The starting design was a nanobody modelled against a DUF306 domain-containing protein from Actinomycetes, with all three CDR loops and part of the framework touching the target.

Target sequence: MSACAAPQAGAAGTWGTDAQGKPQLVLADDGGLTGTDGCNRLVGSWELKDGTVQFGQVASTMMFCDGVDTWLSGLSTGRVDGSTLHILDVDGHEIGTLARS

Starting nanobody: QVQLVETGGGLVQPGGSLRLSCTASGFTFSILMDNWVRQAPGKGLEWLSSIIIRDDEILYADSVKGRFTISRDNAKNTLYLQMNSLQPDDTAVYFCAKVVESGGYGLKDYWGQGTQVTVSS

Modelled complex:
Amino acid sequence: MSACAAPQAGAAGTWGTDAQGKPQLVLADDGGLTGTDGCNRLVGSWELKDGTVQFGQVASTMMFCDGVDTWLSGLSTGRVDGSTLHILDVDGHEIGTLARS
Amino acid sequence: QVQLVETGGGLVQPGGSLRLSCTASGFTFSILMDNWVRQAPGKGLEWLSSIIIRDDEILYADSVKGRFTISRDNAKNTLYLQMNSLQPDDTAVYFCAKVVESGGYGLKDYWGQGTQVTVSS
Repeated sequence: MSACAAPQAGAAGTWGTDAQGKPQLVLADDGGLTGTDGCNRLVGSWELKDGTVQFGQVASTMMFCDGVDTWLSGLSTGRVDGSTLHILDVDGHEIGTLARS
Repeated sequence: QVQLVETGGGLVQPGGSLRLSCTASGFTFSILMDNWVRQAPGKGLEWLSSIIIRDDEILYADSVKGRFTISRDNAKNTLYLQMNSLQPDDTAVYFCAKVVESGGYGLKDYWGQGTQVTVSS
């Protein structure tokens, strides 16, 4: 299980920017997840499995934000590529990216 | 035997104040998010406020920002909603809800039965 700690450390951290209306994820070392899709706060979990970031069930607040692209709320898995986290939906389609910050 | 019980509702005049309480018992899982939600007559659910437990972040819907204050007392397992400057359109059943980690990467919502708030002259 020591190998899981190293890959998880590779994805841990803050992804995205702390800006109004912009998505951000904070992937904690202990597997916790917090963030925002630009409108609502997100809570949940994550793990790195076979090179893929697996997001657990994610709960959110239920605000409506006219004009905000809340694409991150569709997250299911992720792939780290250098300083970029690629976010994929349940069908495996890439829905967006977040830069390591 | 997880249970959430809301109290503190009632009839109040416009401009008045109420403090709602939500007392929790039987939780053995980590709580991730505390919430207040309301449902006005004939309407859907409206989210009002949350505490994100990991980072102690507090959020409010625009409709209540500045008038309502969420807080908690962990020693009493109680979540509060202080409601000031109440208006007739605040009339609703108010629910507390908790999102908890249910093992693995699952989540589970628990809801109270709600407490009625009526704002009328």

Residues are numbered sequentially along each chain, not by an antibody scheme. The structures and binding effects described here are all model predictions, and experiments might show something different.

In the starting pose, CDR1 residues L32 and M33 rested on target V43. In CDR2, I52 touched target R41 and V43, while D55, E57 and L59 gathered around R41, the acidic pair forming salt bridges to it. Binder R54 paired with target D30, and framework W47 lay over target T61, M62 and M63. CDR3 residues V99, Y105 and L107 covered the target stretch from G56 to A59, with Y105 also reaching target E47.

Variant 1 was R54Y/E57R, and in summary it was a predicted setback. Binder R54 had formed a salt bridge with target D30 and leaned on T34, while binder E57 had paired with target R41. The variant could not be placed reliably on the target. Tyrosine lacks the charge to complement D30, and an arginine at 57 would face another arginine, so either mutation could have been responsible.

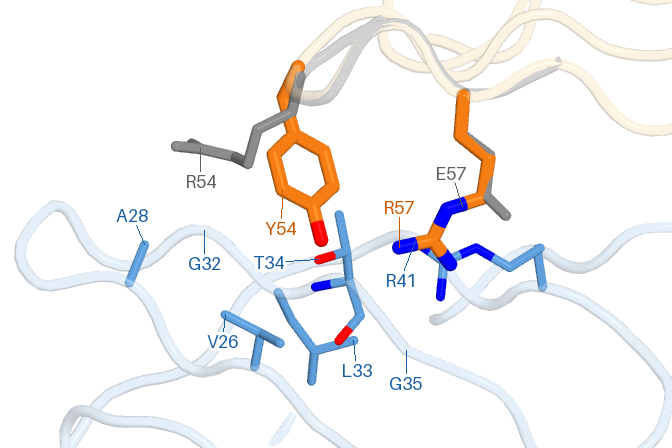
R54Y/E57R overlaid on the earlier pose, with old side chains in gray, new ones in orange and target residues, including T34 and R41, in blue. These views use one predicted model apiece and draw its polar contacts as dashes; a bond that most other predictions lack is treated as absent in the text.

Variant 2, R54Q/Y105Q, seemed in the model to disfavor complex formation relative to the starting design. Binder Y105 had lain against target E47 and G56, hydrogen bonding to E47 and, backbone to backbone, to Q57. No dependable pose emerged for the variant. The glutamines removed both the charge facing target D30 and an aromatic surface, and the two effects could not be separated.

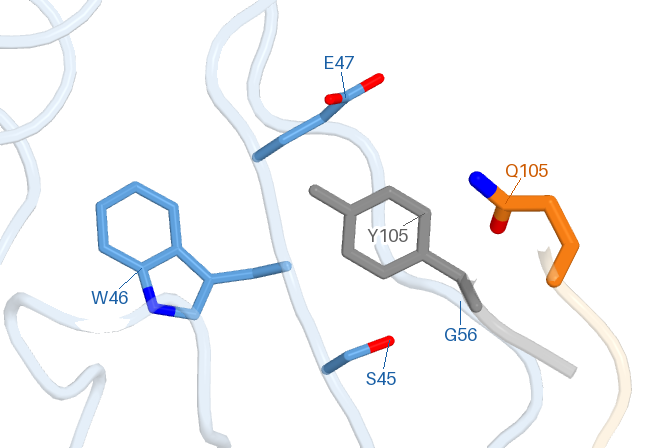
Y105Q overlaid on the earlier pose, near target S45, W46, E47 and G56.

Carrying Y105R/L107S, variant 3 was predicted to interact with the target more weakly than the starting design. Besides the tyrosine ring, it gave up a leucine that had nestled against target Q57, V58 and A59. Its binding mode was uncertain. Serine may have been too small to cover that patch, although it was never tried alone.

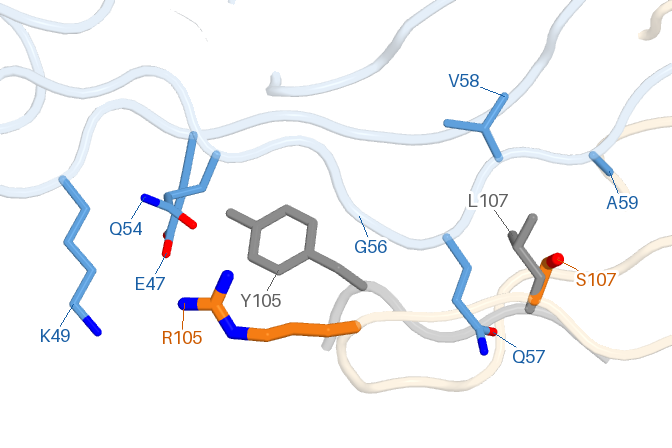
Y105R/L107S overlaid on the earlier pose, near target E47 and G56 to A59.

For variant 4, L32R, the prediction amounted to a setback. Binder L32 had made a hydrophobic contact with V43, on a target strand, and with arginine there the model found no convincing arrangement. A long, charged side chain was plausibly a poor partner for the valine.

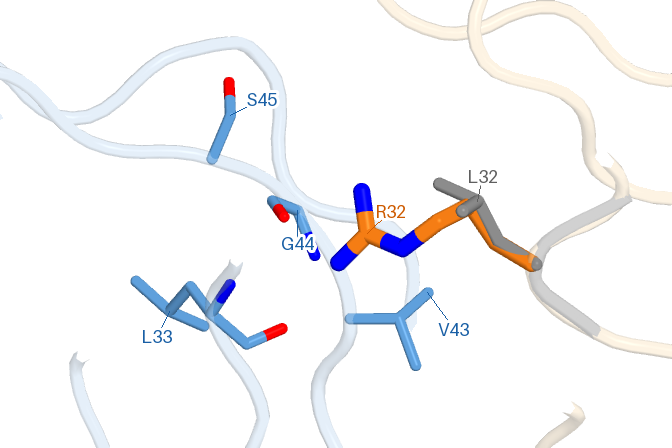
L32R overlaid on the earlier pose, near target L33, V43, G44 and S45.

Relative to the starting design, E57L in variant 5 was predicted to disfavor association. Binder E57 had both lain along target R41 and formed a salt bridge with it, and the leucine variant had no well-defined pose. Leucine offers carbon surface but no charge, which suggested that the ion pair mattered in the starting arrangement. That reading also fitted variant 1.

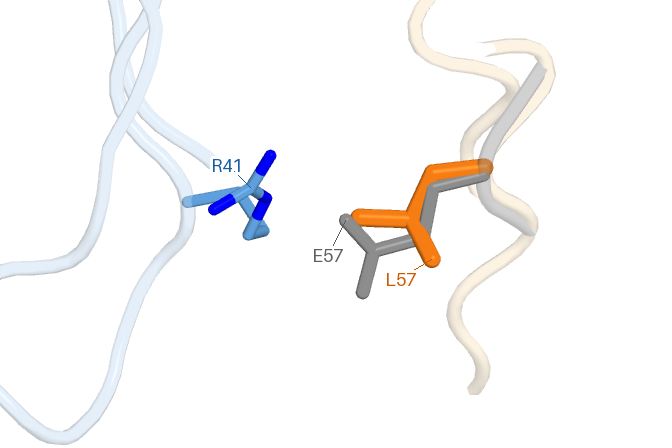
E57L overlaid on the earlier pose, beside target R41.

With L59Q/Y105R, variant 6 formed a stronger predicted interaction than the starting design and became the best design so far. The nanobody adopted a different pose. Where binder L59 had simply rested against target R41, Q59 hydrogen bonded to both T34 and R41, as an amide with a donor and an acceptor can. Binder R105 gave up the tyrosine's contacts and found no lasting partner. Q59 was the more obvious source of the gain, but it was not tested alone, and losing Y105 may have helped the pose shift. Both mutations were carried forward.

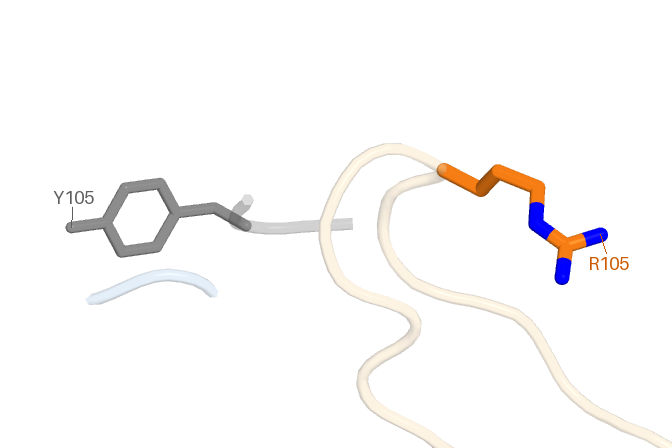
Y105R with the old binder overlaid on the new pose, and no target residue near enough to be drawn.

Variant 7 added L107D, which came out as a predicted improvement and was kept. In the new pose, binder L107 had touched target Q57 and A59, whereas D107 touched A59 and M62. The contact had moved along the target loop, but with no new salt bridge or hydrogen bond, this did not clearly explain the gain.

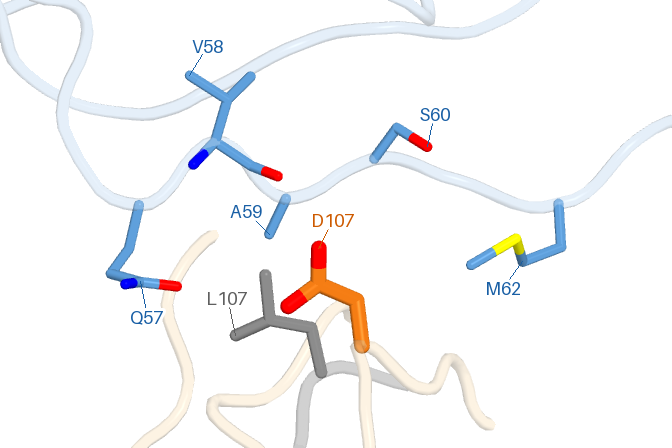
L107D beside target Q57, V58, A59, S60 and M62.

Compared with the best design so far, I52N in variant 8 appeared in the model to disfavor complex formation strongly. Binder I52 had sat against T34 and V43 on the target's strands, and the asparagine variant could not be positioned with confidence. The branched hydrocarbon probably suited the methyl groups of threonine and valine much better than a polar amide did.

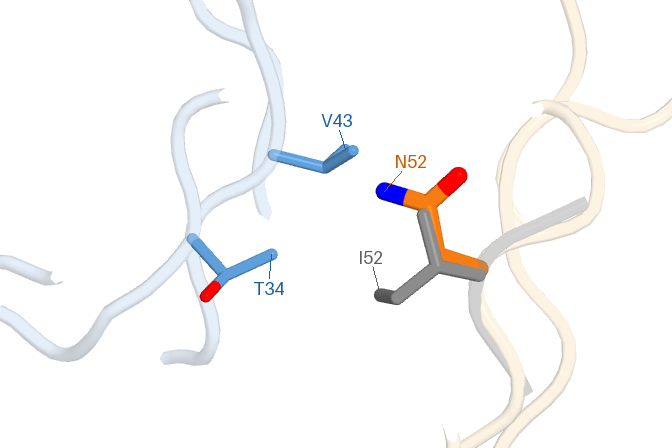
I52N overlaid on the earlier pose, near target T34 and V43.

Carrying M33Q, variant 9 was expected to bind far more weakly than the best design so far. Binder M33 had lain across target R41 and V43, and no trustworthy pose was obtained with Q33. Glutamine has about the reach of methionine, so the loss pointed to polarity more than size. The valine and the aliphatic stem of the arginine likely preferred a nonpolar neighbor.

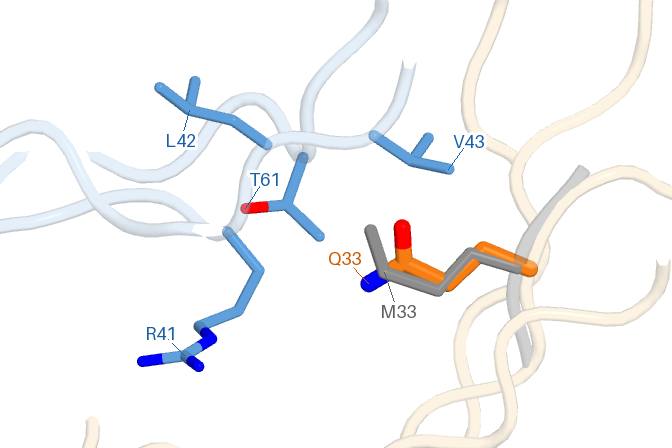
M33Q overlaid on the earlier pose, near target R41, L42, V43 and T61.

Variant 10 put M33Y at the same position, and the computed result was a large setback. The methionine's contacts with target R41 and V43 again gave way to an unresolved pose. A rigid, bulky ring may not have fitted where a flexible chain had. Together, the two variants suggested a site that needed a side chain both slender and nonpolar.

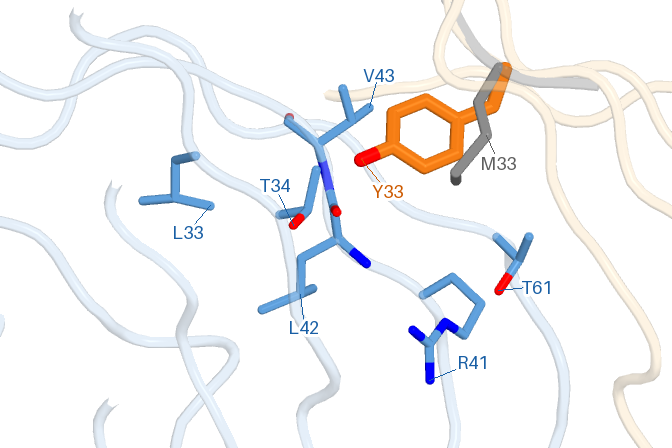
M33Y overlaid on the earlier pose, near target T34, R41, V43 and T61.

Relative to the best design so far, D55N in variant 11 was predicted to favor complex formation, and it was carried forward. Binder D55 had begun as a partner of target R41, but the change of pose had left it near target D30, acid against acid. N55 made no persistent target contact, so the benefit probably came from relieving that repulsion. Elsewhere, binder D107 gained hydrogen bonds to the side chain and backbone of target S60, which may also have contributed.

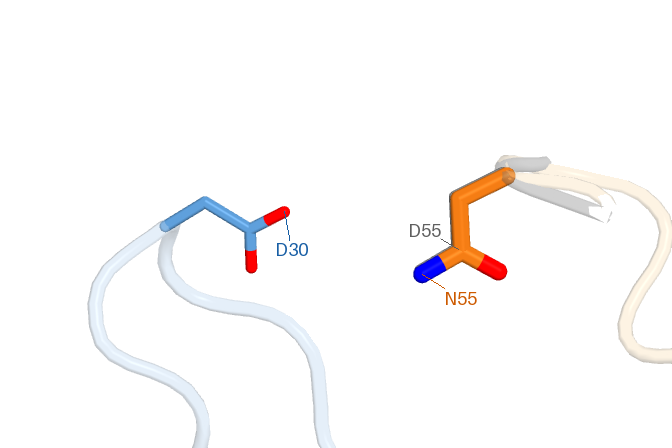
D55N near target D30.

With D107Y/D109H, variant 12 had a much weaker modelled interaction than the best design so far. Binder D107 had touched target A59 and hydrogen bonded to S60, while binder D109 had sat against target T61 and M62 and hydrogen bonded to the M62 backbone. The variant had no reliable placement. Exchanging both small carboxylates for rings likely disrupted this polar network, though neither mutation could be singled out.

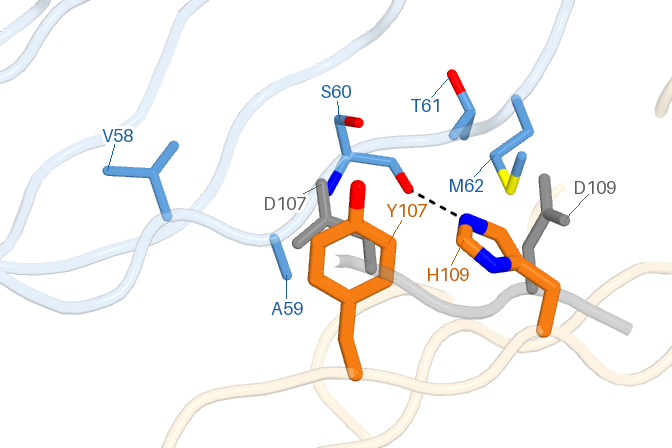
D107Y/D109H along target V58 to M62.

Variant 13, D107I, was in sum a predicted setback. Binder I107 lay against target Q57 and A59 but could not make the aspartate's hydrogen bonds to S60, and binder L32 lost its contact with target V43. As with the earlier leucine, a medium-sized aliphatic side chain seemed to offer this loop less than aspartate did.

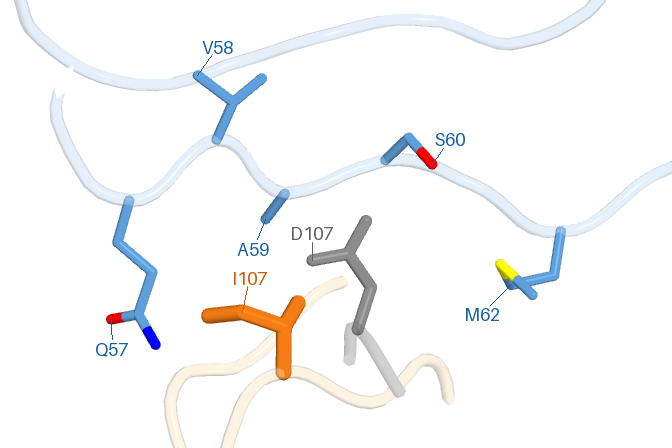
D107I beside target Q57 to S60 and M62.

Against the best design so far, D107W in variant 14 seemed in the model to favor binding, and it was kept. The hydrogen bonds to target S60 were lost, but W107 spread over Q57, A59, S60 and M62 and hydrogen bonded to the backbone of target V58. The broad indole, which also carries a polar NH, plausibly combined surface coverage and hydrogen bonding in a way isoleucine could not. Binder L32 left target V43 here too, so that loss alone was unlikely to explain the D107I result.

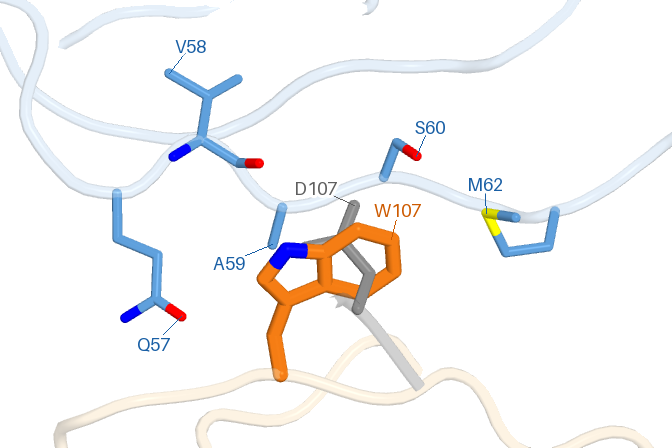
D107W beside target Q57 to S60 and M62.

Carrying V99G, variant 15 was predicted to hold the target far more weakly than the best design so far. Binder V99 had been tucked against target A59, S60 and T61, and the glycine variant settled into no clear pose. Removing the side chain probably left a gap against the target loop and may have loosened CDR3.

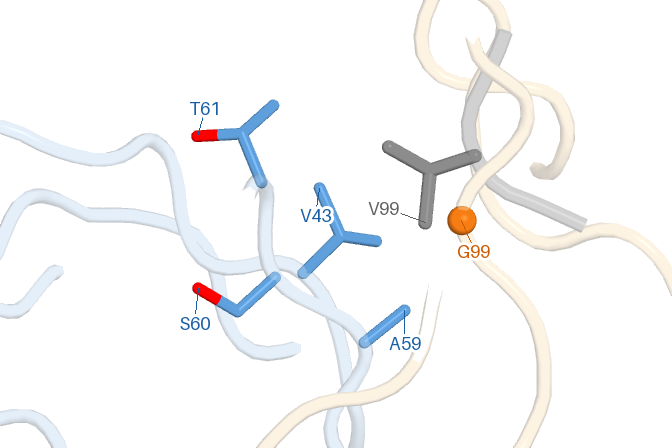
V99G overlaid on the earlier pose, near target V43, A59, S60 and T61.

Variant 16 was V99T, and the computed verdict was a large setback. Binder T99 only grazed target A59, S60 and T61, where valine had fitted closely. Binder W107 also shifted, gaining contact with target V58 while its hydrogen bond moved from the V58 backbone to that of S60. Threonine nearly matches valine in shape, so the result suggested that even exchanging a methyl for a hydroxyl was costly here.

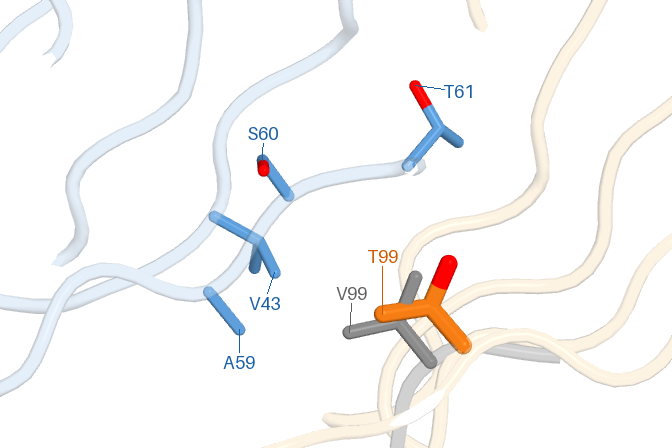
V99T near target V43, A59, S60 and T61.

The best design overall was variant 14, which carried D55N/L59Q/Y105R/L107W relative to the start. It was predicted to bind far better than the starting design, and its interface was modelled with confidence.

Final nanobody: QVQLVETGGGLVQPGGSLRLSCTASGFTFSILMDNWVRQAPGKGLEWLSSIIIRNDEIQYADSVKGRFTISRDNAKNTLYLQMNSLQPDDTAVYFCAKVVESGGRGWKDYWGQGTQVTVSS

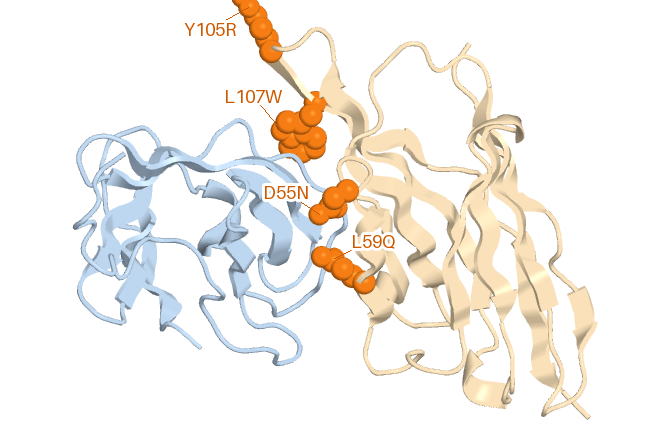
The whole final complex, with the target in pale blue, the binder in pale orange and the side chains that differ from the start as orange spheres.

Taken together, the predictions favored a binder that covered both the target's strands and its loop from Q57 to M63. On the strands, around target T34, R41 and V43, they favored a flexible, nonpolar methionine at binder position 33 and a branched hydrophobe at 52. A glutamine at 59 supplied hydrogen bonds there, although its benefit was seen only together with Y105R. Nearby, target D30 was best met by a positive residue at binder position 54 and a neutral one at 55.

Along the target loop, the predictions favored a compact, nonpolar valine at binder position 99 and a tryptophan at 107, which offered broad contact and a hydrogen bond to the target backbone. Binder G106 and D109 added hydrogen bonds to this loop, and framework V37, L45 and W111 surrounded target M63, though none of these was probed alone. In this pose, the binder features to avoid were a polar amide at 33 or 52, a bulky ring at 33, an acid at 55, glycine or threonine at 99, a purely aliphatic side chain at 107, and tyrosine at 107 combined with histidine at 109.